Client: A tyrosine sits on one strand of my target, just before a glycine–proline loop. The protein is bL25, from the bacterial large ribosomal subunit.

Its sequence is: MAFKLEVEKRDKGVAPELRAAGNIPAVVYGPKQEPISLVINKIHFEKLLQEAGESSIVNLEGLDEEMEVLIQDVAFNAEKGGVEHVDFYAIERGKELTTNVALHFEGESPATKNGATVIKVLHELEVTCRPSDLPSEVIVDISKLIDENSVITVGDLEIGESVTVSEETEAVVATIAAAREEEPETVPESVPEVDASDSVAEAEASATEEESEG

My starting minibinder is: SEEEEVEELKQKVFKEMRSIHKEIVEEIEELASEGGPEEIEEIIDEIIELRAEYIEELSKQDDSEEFQEIFDEFEESADEAIIKIFEKIKK

Predicted complex (target, then binder):
């Protein structure tokens, strides 16, 4: 579970040269940690990210002292793909940190046997806890969704008393959508959620078309 | 614990600086349907280095009242980077 990543300190203002050499800029910061601008190898980091995920502790090597960090944020380049920049958060043992933890949905909902569909509203939670209490994932047991009135909220999850969740306890994590095939479309021909938006959009589009054609 | 509250505020500001970076990249991609990749990289690199400067400034600050000012300066500088993009595209 201990991941290691070689880094080098860098001067600010050299990011273009780093990218040409197959490296990416990074920064580490945190409680009482003076920020350090870093260089990391792009391929090595992307491989580590695949193995570790963003919820794992990483040991940075190549500094005066080894440093335990969490991957705080990763910037991706949508056009070229791949990692563009990394923020590391220096861990203070005994102090709390805030990060996102993946939700892992397990089990089978009895409601799906009746033609209903499970809707997964949240896929991750933002949590605050000590590093030693950080779960790698949170298990959501959808077998508790027994009928169309069932809902799993953040408050229903077993996260541990030492972990604080940023989302409201009443926020929905997963629920059941009834099968719609059984009813004729007695709701406006537009989809209910889309009806309000589409109705406004259609009114605007109709007005625009009349102006254009008139 | 005052120190914990200050650190929570700092982390919040770091996150907001990150959010602005992502918004800028999104705007650049919308504008650069015909733009060159090198111009995009330059702006992104400027924002990366700008964040590094303001992260350093924020880390030195113990007064939470200054956090908002530091963030506002970062946001204003990021807007200047966006304006540079618009000026290059208009040429």
């Amino acid at each position: 579970m201990a991941f290691k990543l070689e880094v080098e300190k860098r001067d600010k203002g050299v990011a273009p040269e780093l990218r040409a050499a197959g490296n990416i800029p990074a920064v580490v910061y945190g409680p009482k940690q003076e920020p350090i601008s870093l260089v990391i190898n792009k391929i090595h980091f992307e491989k580590l990210l695949q193995e570790a995920g963003e919820s794992s502790i990483v040991n940075l090597e190549g500094l005066d002292e080894e440093m335990e960090v969490l991957i705080q944020d990763v910037a991706f380049n949508a056009e070229k793909g791949g990692v563009e920049h990394v923020d590391f958060y220096a861990i203070e043992r005994g102090k709390e940190l805030t990060t996102n933890v993946a939700l892992h949905f397990e089990g089978e909902s009895p409601a799906t046997k009746n033609g209903a569909t499970v809707i997964k509203v949240l896929h991750e939670l933002e949590v605050t806890c000590r590093p030693s209490d950080l779960p790698s994932e949170v298990i959501v047991d959808i077998s508790k969704l027994i009928d169309e009135n069932s809902v799993i909220t953040v408050g229903d999850l077993e996260i541990g008393e030492s972990v604080t969740v940023s989302e409201e306890t009443e926020a929905v994590v997963a629920t059941i959508a009834a099968a719609r095939e059984e009813e004729p479309e007695t709701v406006p021909e537009s989809v209910p959620e889309v009806d309000a938006s589409d109705s406004v959009a259609e009114a605007e589009a109709s007005a625009t078309e009349e102006e254009s054609e008139g | 614990s005052e120190e914990e509250e200050v650190e929570e505020l700092k982390q919040k500001v770091f996150k907001e600086m990150r959010s602005i970076h992502k918004e800028i990249v999104e705007e650049i991609e919308e504008l650069a349907s015909e733009g060159g990749p090198e111009e995009i990289e330059e702006i992104i690199d400027e924002i990366i280095e700008l964040r590094a400067e303001y992260i350093e400034e924020l880390s030195k600050q113990d007064d939470s009242e200054e956090f908002q000012e530091i963030f506002d300066e970062f946001e204003e500088s990021a807007d200047e980077a966006i304006i540079k993009i618009f000026e290059k595209i208009k040429k």

Consultant: That helical binder has no reliably predicted placement on the target. Every structure and outcome here is computed, with no experiment behind it. We compare each variant with the incumbent, the best design so far.

Client: How is binding affected by E3→D/I44→A/E49→P?

Consultant: Its predicted favourability goes down. Proline could disrupt helix 2, but neither design docks convincingly, so the cause is uncertain.

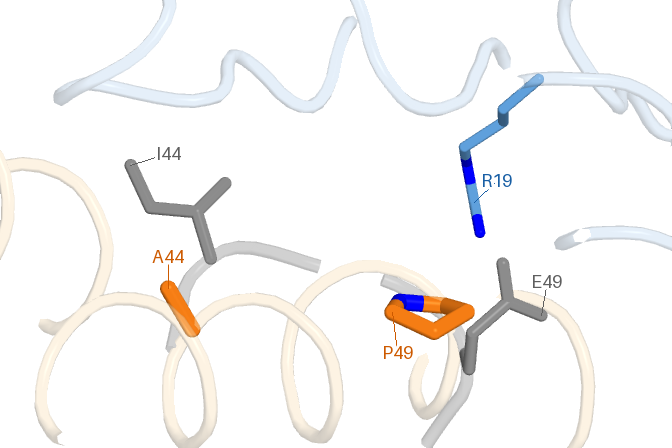
Binder mutations E49→P/I44→A near target R19, with old side chains gray, new ones orange and target residues blue. Here and below, any dashes link polar atoms that lie close in one sampled model; only those that persist from model to model count as bonds in the text.

Client: What would you anticipate from H21→N/I44→R?

Consultant: A predicted decline. Helix 1 loses a ring and helix 2 trades a hydrophobic side chain for a charge, with no dependable contacts to explain the result.

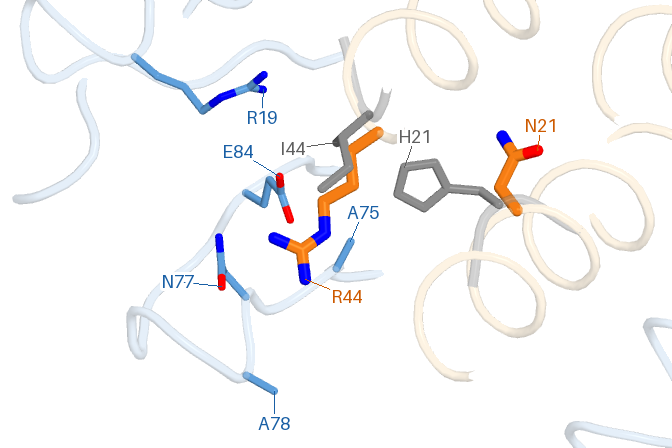
Binder mutations H21→N/I44→R with target R19, N77 and E84.

Client: Is binding preserved with E7→L/K15→N?

Consultant: No, the prediction is weaker. Both mutations remove charges from helix 1, and the binder's placement stays unresolved.

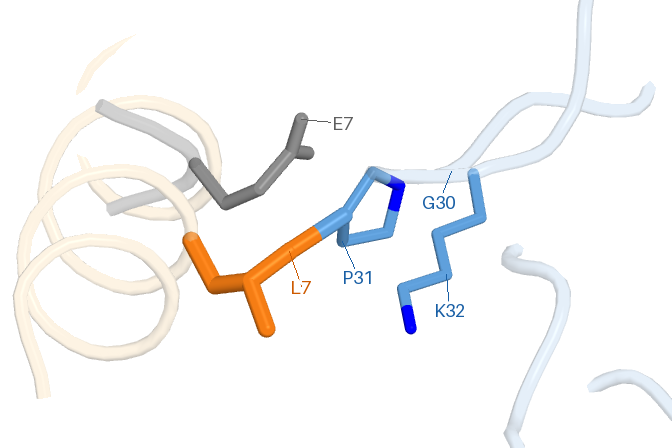
Binder mutation E7→L beside target G30, P31 and K32.

Client: What does I40→L/I55→K/S59→A do?

Consultant: Predicted binding goes down. All three lie in helix 2, where lysine may be a costly replacement for hydrophobic isoleucine, but there is no credible interface to inspect.

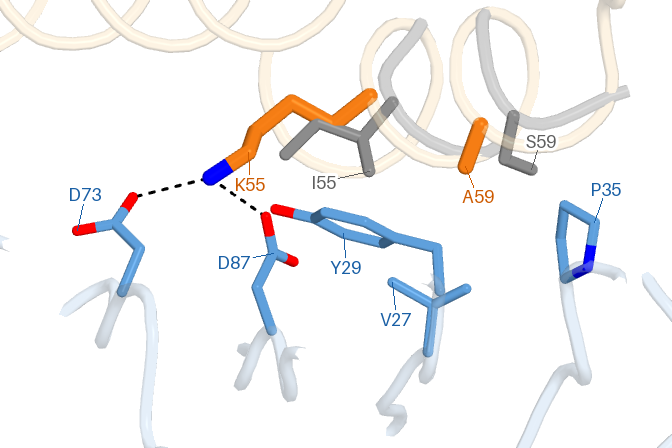
Binder mutations I55→K/S59→A with target V27, Y29 and P35.

Client: What would you expect from E7→D/D45→Y/E49→Y?

Consultant: A decline in computed binding. Helix 1 gets a shorter acid and helix 2 swaps two acids for aromatic rings, without the binder settling anywhere.

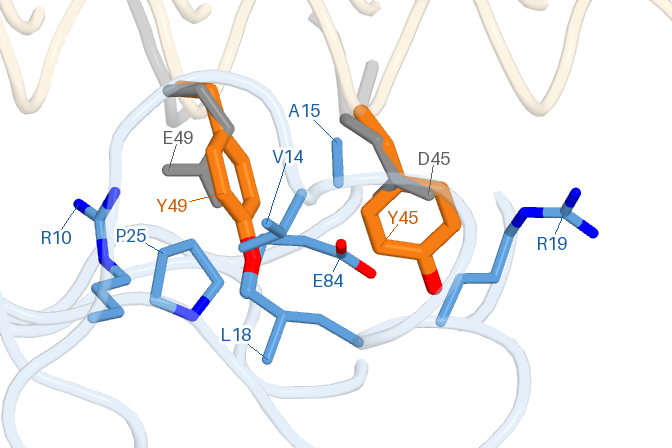
Binder mutations D45→Y/E49→Y near target R10, A15 and R19.

Client: Does binding hold up with D45→Y/R51→H?

Consultant: No, it is predicted to drop. Rings replace two charged side chains on helix 2, and the docking remains too uncertain to say why that hurts.

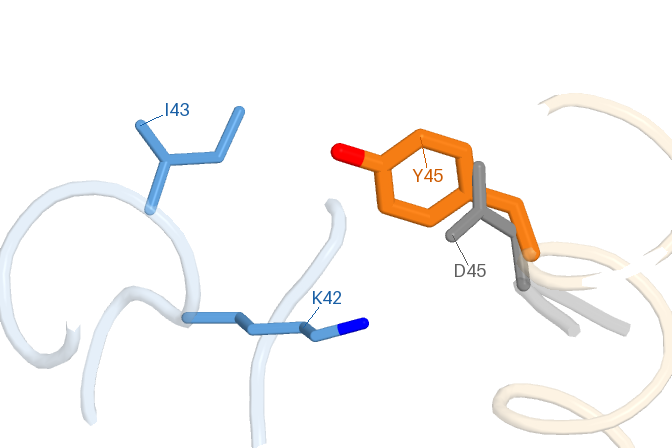
Binder mutation D45→Y with target K42 and I43.

Client: How does Q11→G/I55→L affect binding?

Consultant: It goes down in the prediction. Glycine may loosen helix 1, while leucine reshapes a side chain on helix 2. No trustworthy contacts distinguish their effects.

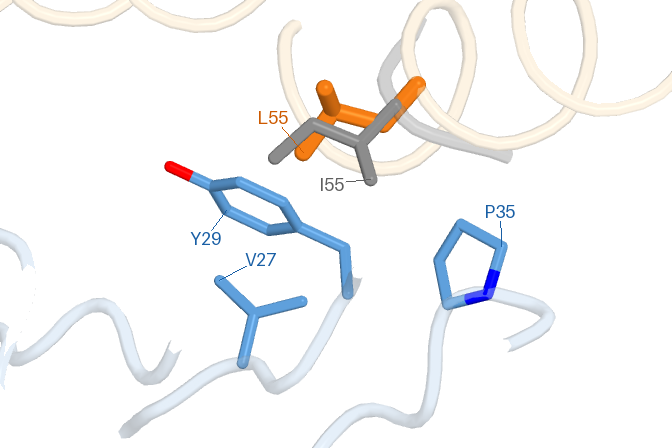
Binder mutation I55→L near target V27, Y29 and P35.

Client: And if I try E3→R/E41→D/E56→D?

Consultant: Expect a decline. Reversing a charge on helix 1 and shortening two acids on helix 2 leaves the placement unclear, so the starting design remains the incumbent.

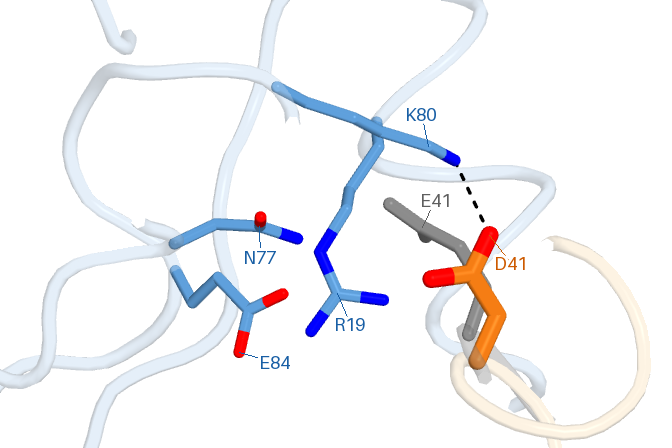
Binder mutation E41→D with target R19, K80 and E84.

Client: Is binding preserved with S33→R/E41→M/S59→H?

Consultant: Preserved and greatly improved, by prediction. A well-defined complex appears. Binder R33, on helix 1, rests against target E79. On helix 2, M41 meets target K80, and H59 lies against target E34 and P35.

Arginine and histidine offer more surface than serine, and methionine can pack along a lysine's hydrocarbon stem. Any of these might help seat the binder. All three carry forward in the new incumbent.

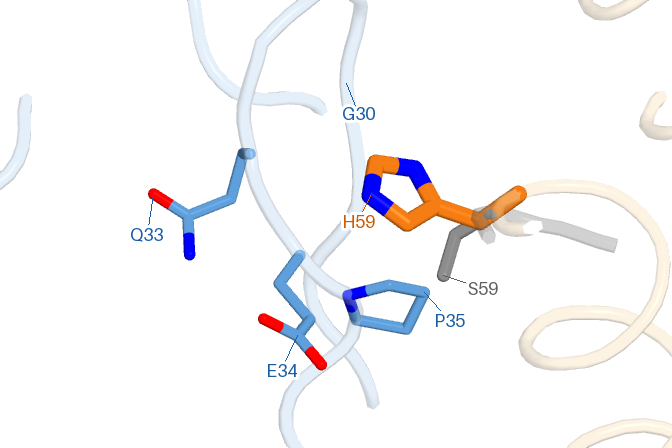
Binder mutation S59→H beside target G30, Q33, E34 and P35.

Client: What happens to binding with H21→R/E49→F?

Consultant: Its predicted favourability falls sharply, and the defined placement disappears. In the incumbent, binder H21 touches target H85. Binder E49 forms a salt bridge with target R10, sits against K12 and G13, and hydrogen-bonds to the G13 backbone. Phenylalanine can make neither polar interaction, a plausible cause, though the other mutation may contribute.

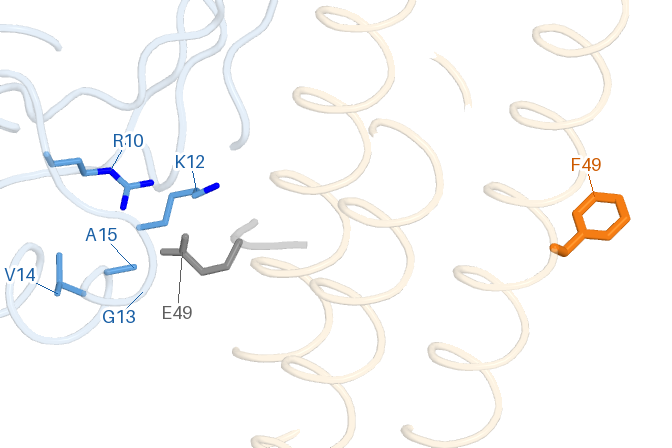
Binder mutation E49→F with target R10, K12 and G13.

Client: What do you anticipate for E7→H/R18→K/E56→D?

Consultant: A large predicted decline, with no reliable docking. Binder E7 normally touches target P31. Binder R18 hydrogen-bonds to target Y29 and lies against Q72, D73 and D87, while binder E56 pairs with target K12 and touches P35. Two of the swaps keep their charge but alter reach and shape, which may matter. The culprit is not isolated.

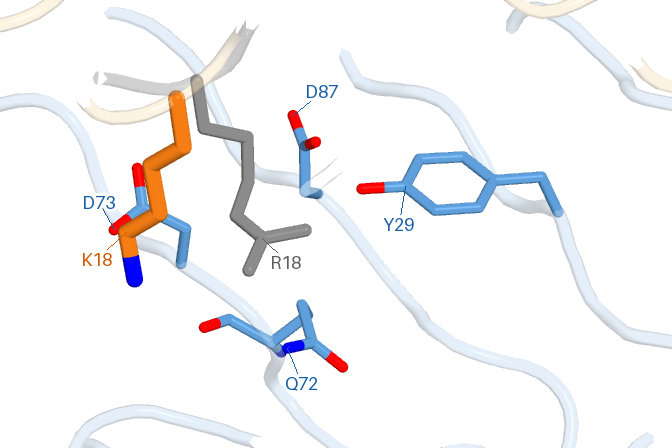
Binder mutation R18→K among target Y29, Q72, D73 and D87.

Client: Does binding survive E7→D/E38→D/I48→Y?

Consultant: Yes, it is essentially preserved in the model, although the binder shifts. Binder D7 keeps target P31 and gains salt bridges to K32 and K95, but sits near the like charge of E92. Position 38, in a binder loop, has no lasting contact either way. Binder Y48 keeps target H85 but loses P25.

Elsewhere, binder E3, K10 and F14 gain contacts with the target's G30–K32 loop, while binder R18 and H21 lose some of theirs. Gains and losses may cancel, and the incumbent stays.

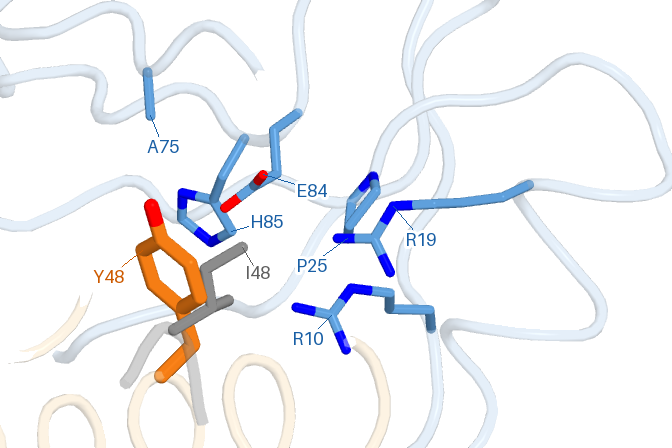
Binder mutation I48→Y near target P25, E84 and H85.

Client: How is binding affected by K15→R/A52→F?

Consultant: It goes up substantially in the prediction. Binder A52, on helix 2, only grazes target S37, whereas F52 spreads across V27, P35, I36 and S37. Binder R15 retains the lysine's salt bridge to target E126, and binder I48 loses touch with target P25.

An aromatic ring covering a largely hydrophobic patch is the likelier explanation, although the mutations are not separated. Both enter the incumbent.

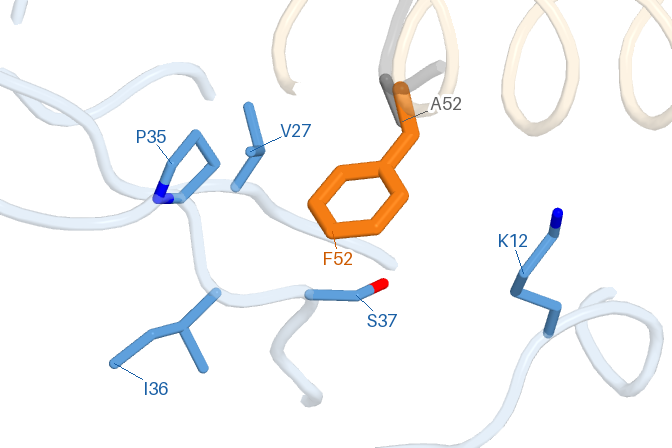
Binder mutation A52→F with target V27, P35, I36 and S37.

Client: What outcome would R33→A/E49→Q/R51→E give?

Consultant: A steep predicted decline, leaving no convincing complex. Binder R33 only brushes target E79 by now, but binder E49 still engages target R10 and G13, and glutamine lacks its charge. Binder R51 hydrogen-bonds to target H85 and forms a salt bridge with D87, so glutamate there would face another acid. Disrupted charge pairing is a reasonable inference.

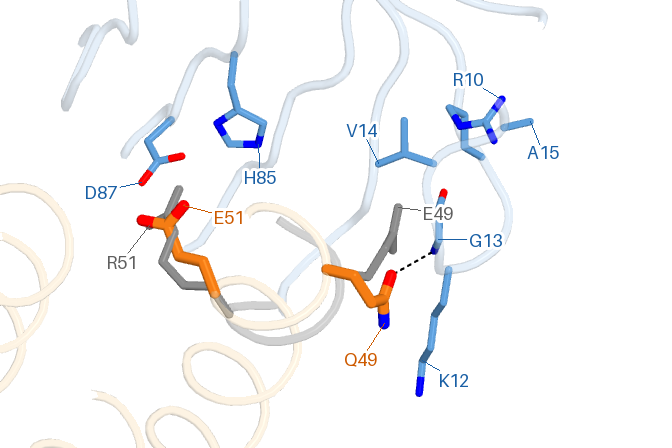
Binder mutations E49→Q/R51→E with target R10, G13, H85 and D87.

Client: Is binding retained with V25→L/E49→R/R51→Q?

Consultant: No, predicted binding is much reduced and the placement is lost. Binder V25, on helix 1, has only glancing contact with target F76 and E84. Arginine at binder position 49 would confront target R10 and K12, and glutamine at 51 cannot form the salt bridge to target D87. Every variant altering either position so far fares worse, though always alongside other mutations.

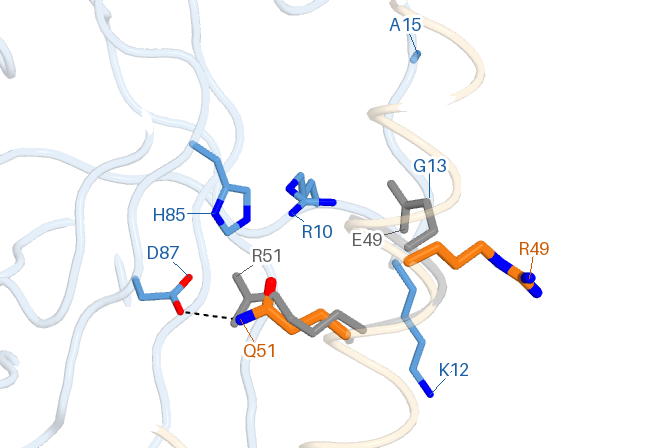
Binder mutations E49→R/R51→Q with target R10, K12, H85 and D87.

Client: What does R18→L/E29→R/I48→Y do to binding?

Consultant: Predicted favourability goes up. Binder L18 gives up the arginine's hydrogen bond to target Y29 and keeps only contact with D73, so that bond appears dispensable. Binder position 29 leaves target N77 and A78 and, as arginine, forms a salt bridge with E84. Binder Y48 hydrogen-bonds to that same acid while still resting on target H85.

Binder E7 also gains salt bridges to target K32 and K95, and binder K10 reaches target P31. Binder H21 loses target H85, and binder D45 loses target A15 and P16.

A positive charge and a hydroxyl both suit target E84, which may explain the gain. However, the earlier variant containing I48→Y makes no headway, so tyrosine cannot take the credit alone. All three join the incumbent.

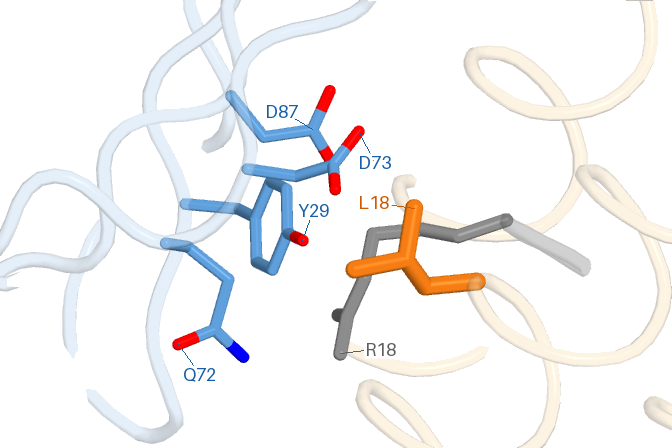
Binder mutation R18→L with target Y29, Q72, D73 and D87.

Client: What would you expect from V13→L/E34→N/E56→Q?

Consultant: Essentially no predicted change. Binder positions 13 and 34, on helix 1, make no steady contact before or after. Binder Q56 loses the salt bridge to target K12 but still touches P35. Since both variants with the shorter aspartate fare worse, length may matter more than charge here, though other mutations cloud that comparison. The incumbent stays.

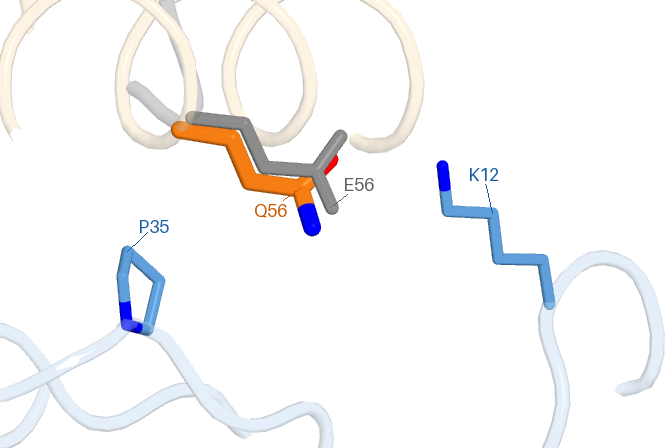
Binder mutation E56→Q beside target K12 and P35.

Client: Is binding preserved with I24→A/E69→D?

Consultant: Yes, essentially preserved in the prediction. Neither position, on helices 1 and 3 respectively, engages the target before or after, which probably explains the tolerance. Binder Q11 picks up target L97 without a clear benefit, so the incumbent stands.

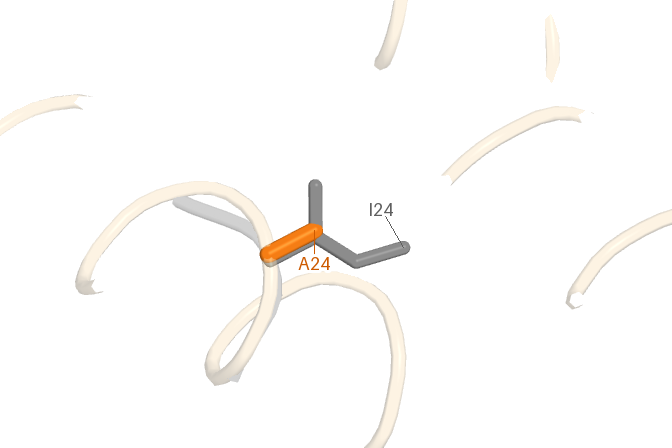
Binder mutation I24→A, with no target residue close enough to draw.

Client: Which design comes out best overall?

Consultant: The one carrying K15→R/R18→L/E29→R/S33→R/E41→M/I48→Y/A52→F/S59→H. Its interface is confidently modelled, and its predicted binding is far better than the start's.

Its sequence is: SEEEEVEELKQKVFREMLSIHKEIVEEIRELAREGGPEEIMEIIDEIYELRFEYIEELHKQDDSEEFQEIFDEFEESADEAIIKIFEKIKK

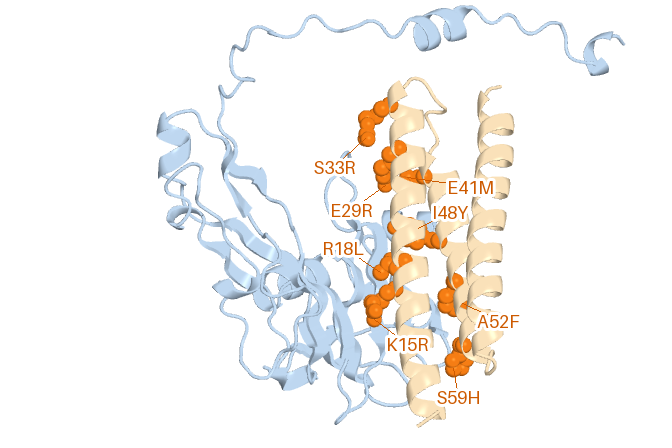
The final complex, with the target pale blue, the binder pale orange and side chains that differ from the start as orange spheres.

Client: So what does this target want from a binder?

Consultant: The predictions favor hydrophobic packing flanked by matched charges, delivered by helices 1 and 2. At the centre, they favor an aromatic at binder position 52 over target V27, P35 and I36. Binder F14 and I55 cover target Y29, and binder H59 lies along target K32–P35.

Around that, they favor acids at binder positions 7, facing target K32 and K95; 45, facing R19; and 49, beside K12 and the G13 backbone. Positive side chains suit binder positions 15, facing target E126; 22, facing D73; 29, facing E84; and 51, facing D87. Binder Y48 and M41 also meet target E84. Leucine works at binder position 18, and either glutamate or glutamine at 56.

They argue against removing or reversing the binder's charges at 49 and 51 and, more tentatively, against shortening 56. Mutations away from the interface offer little. Because the mutations come in groups, support is firmer for these combinations than for any single residue.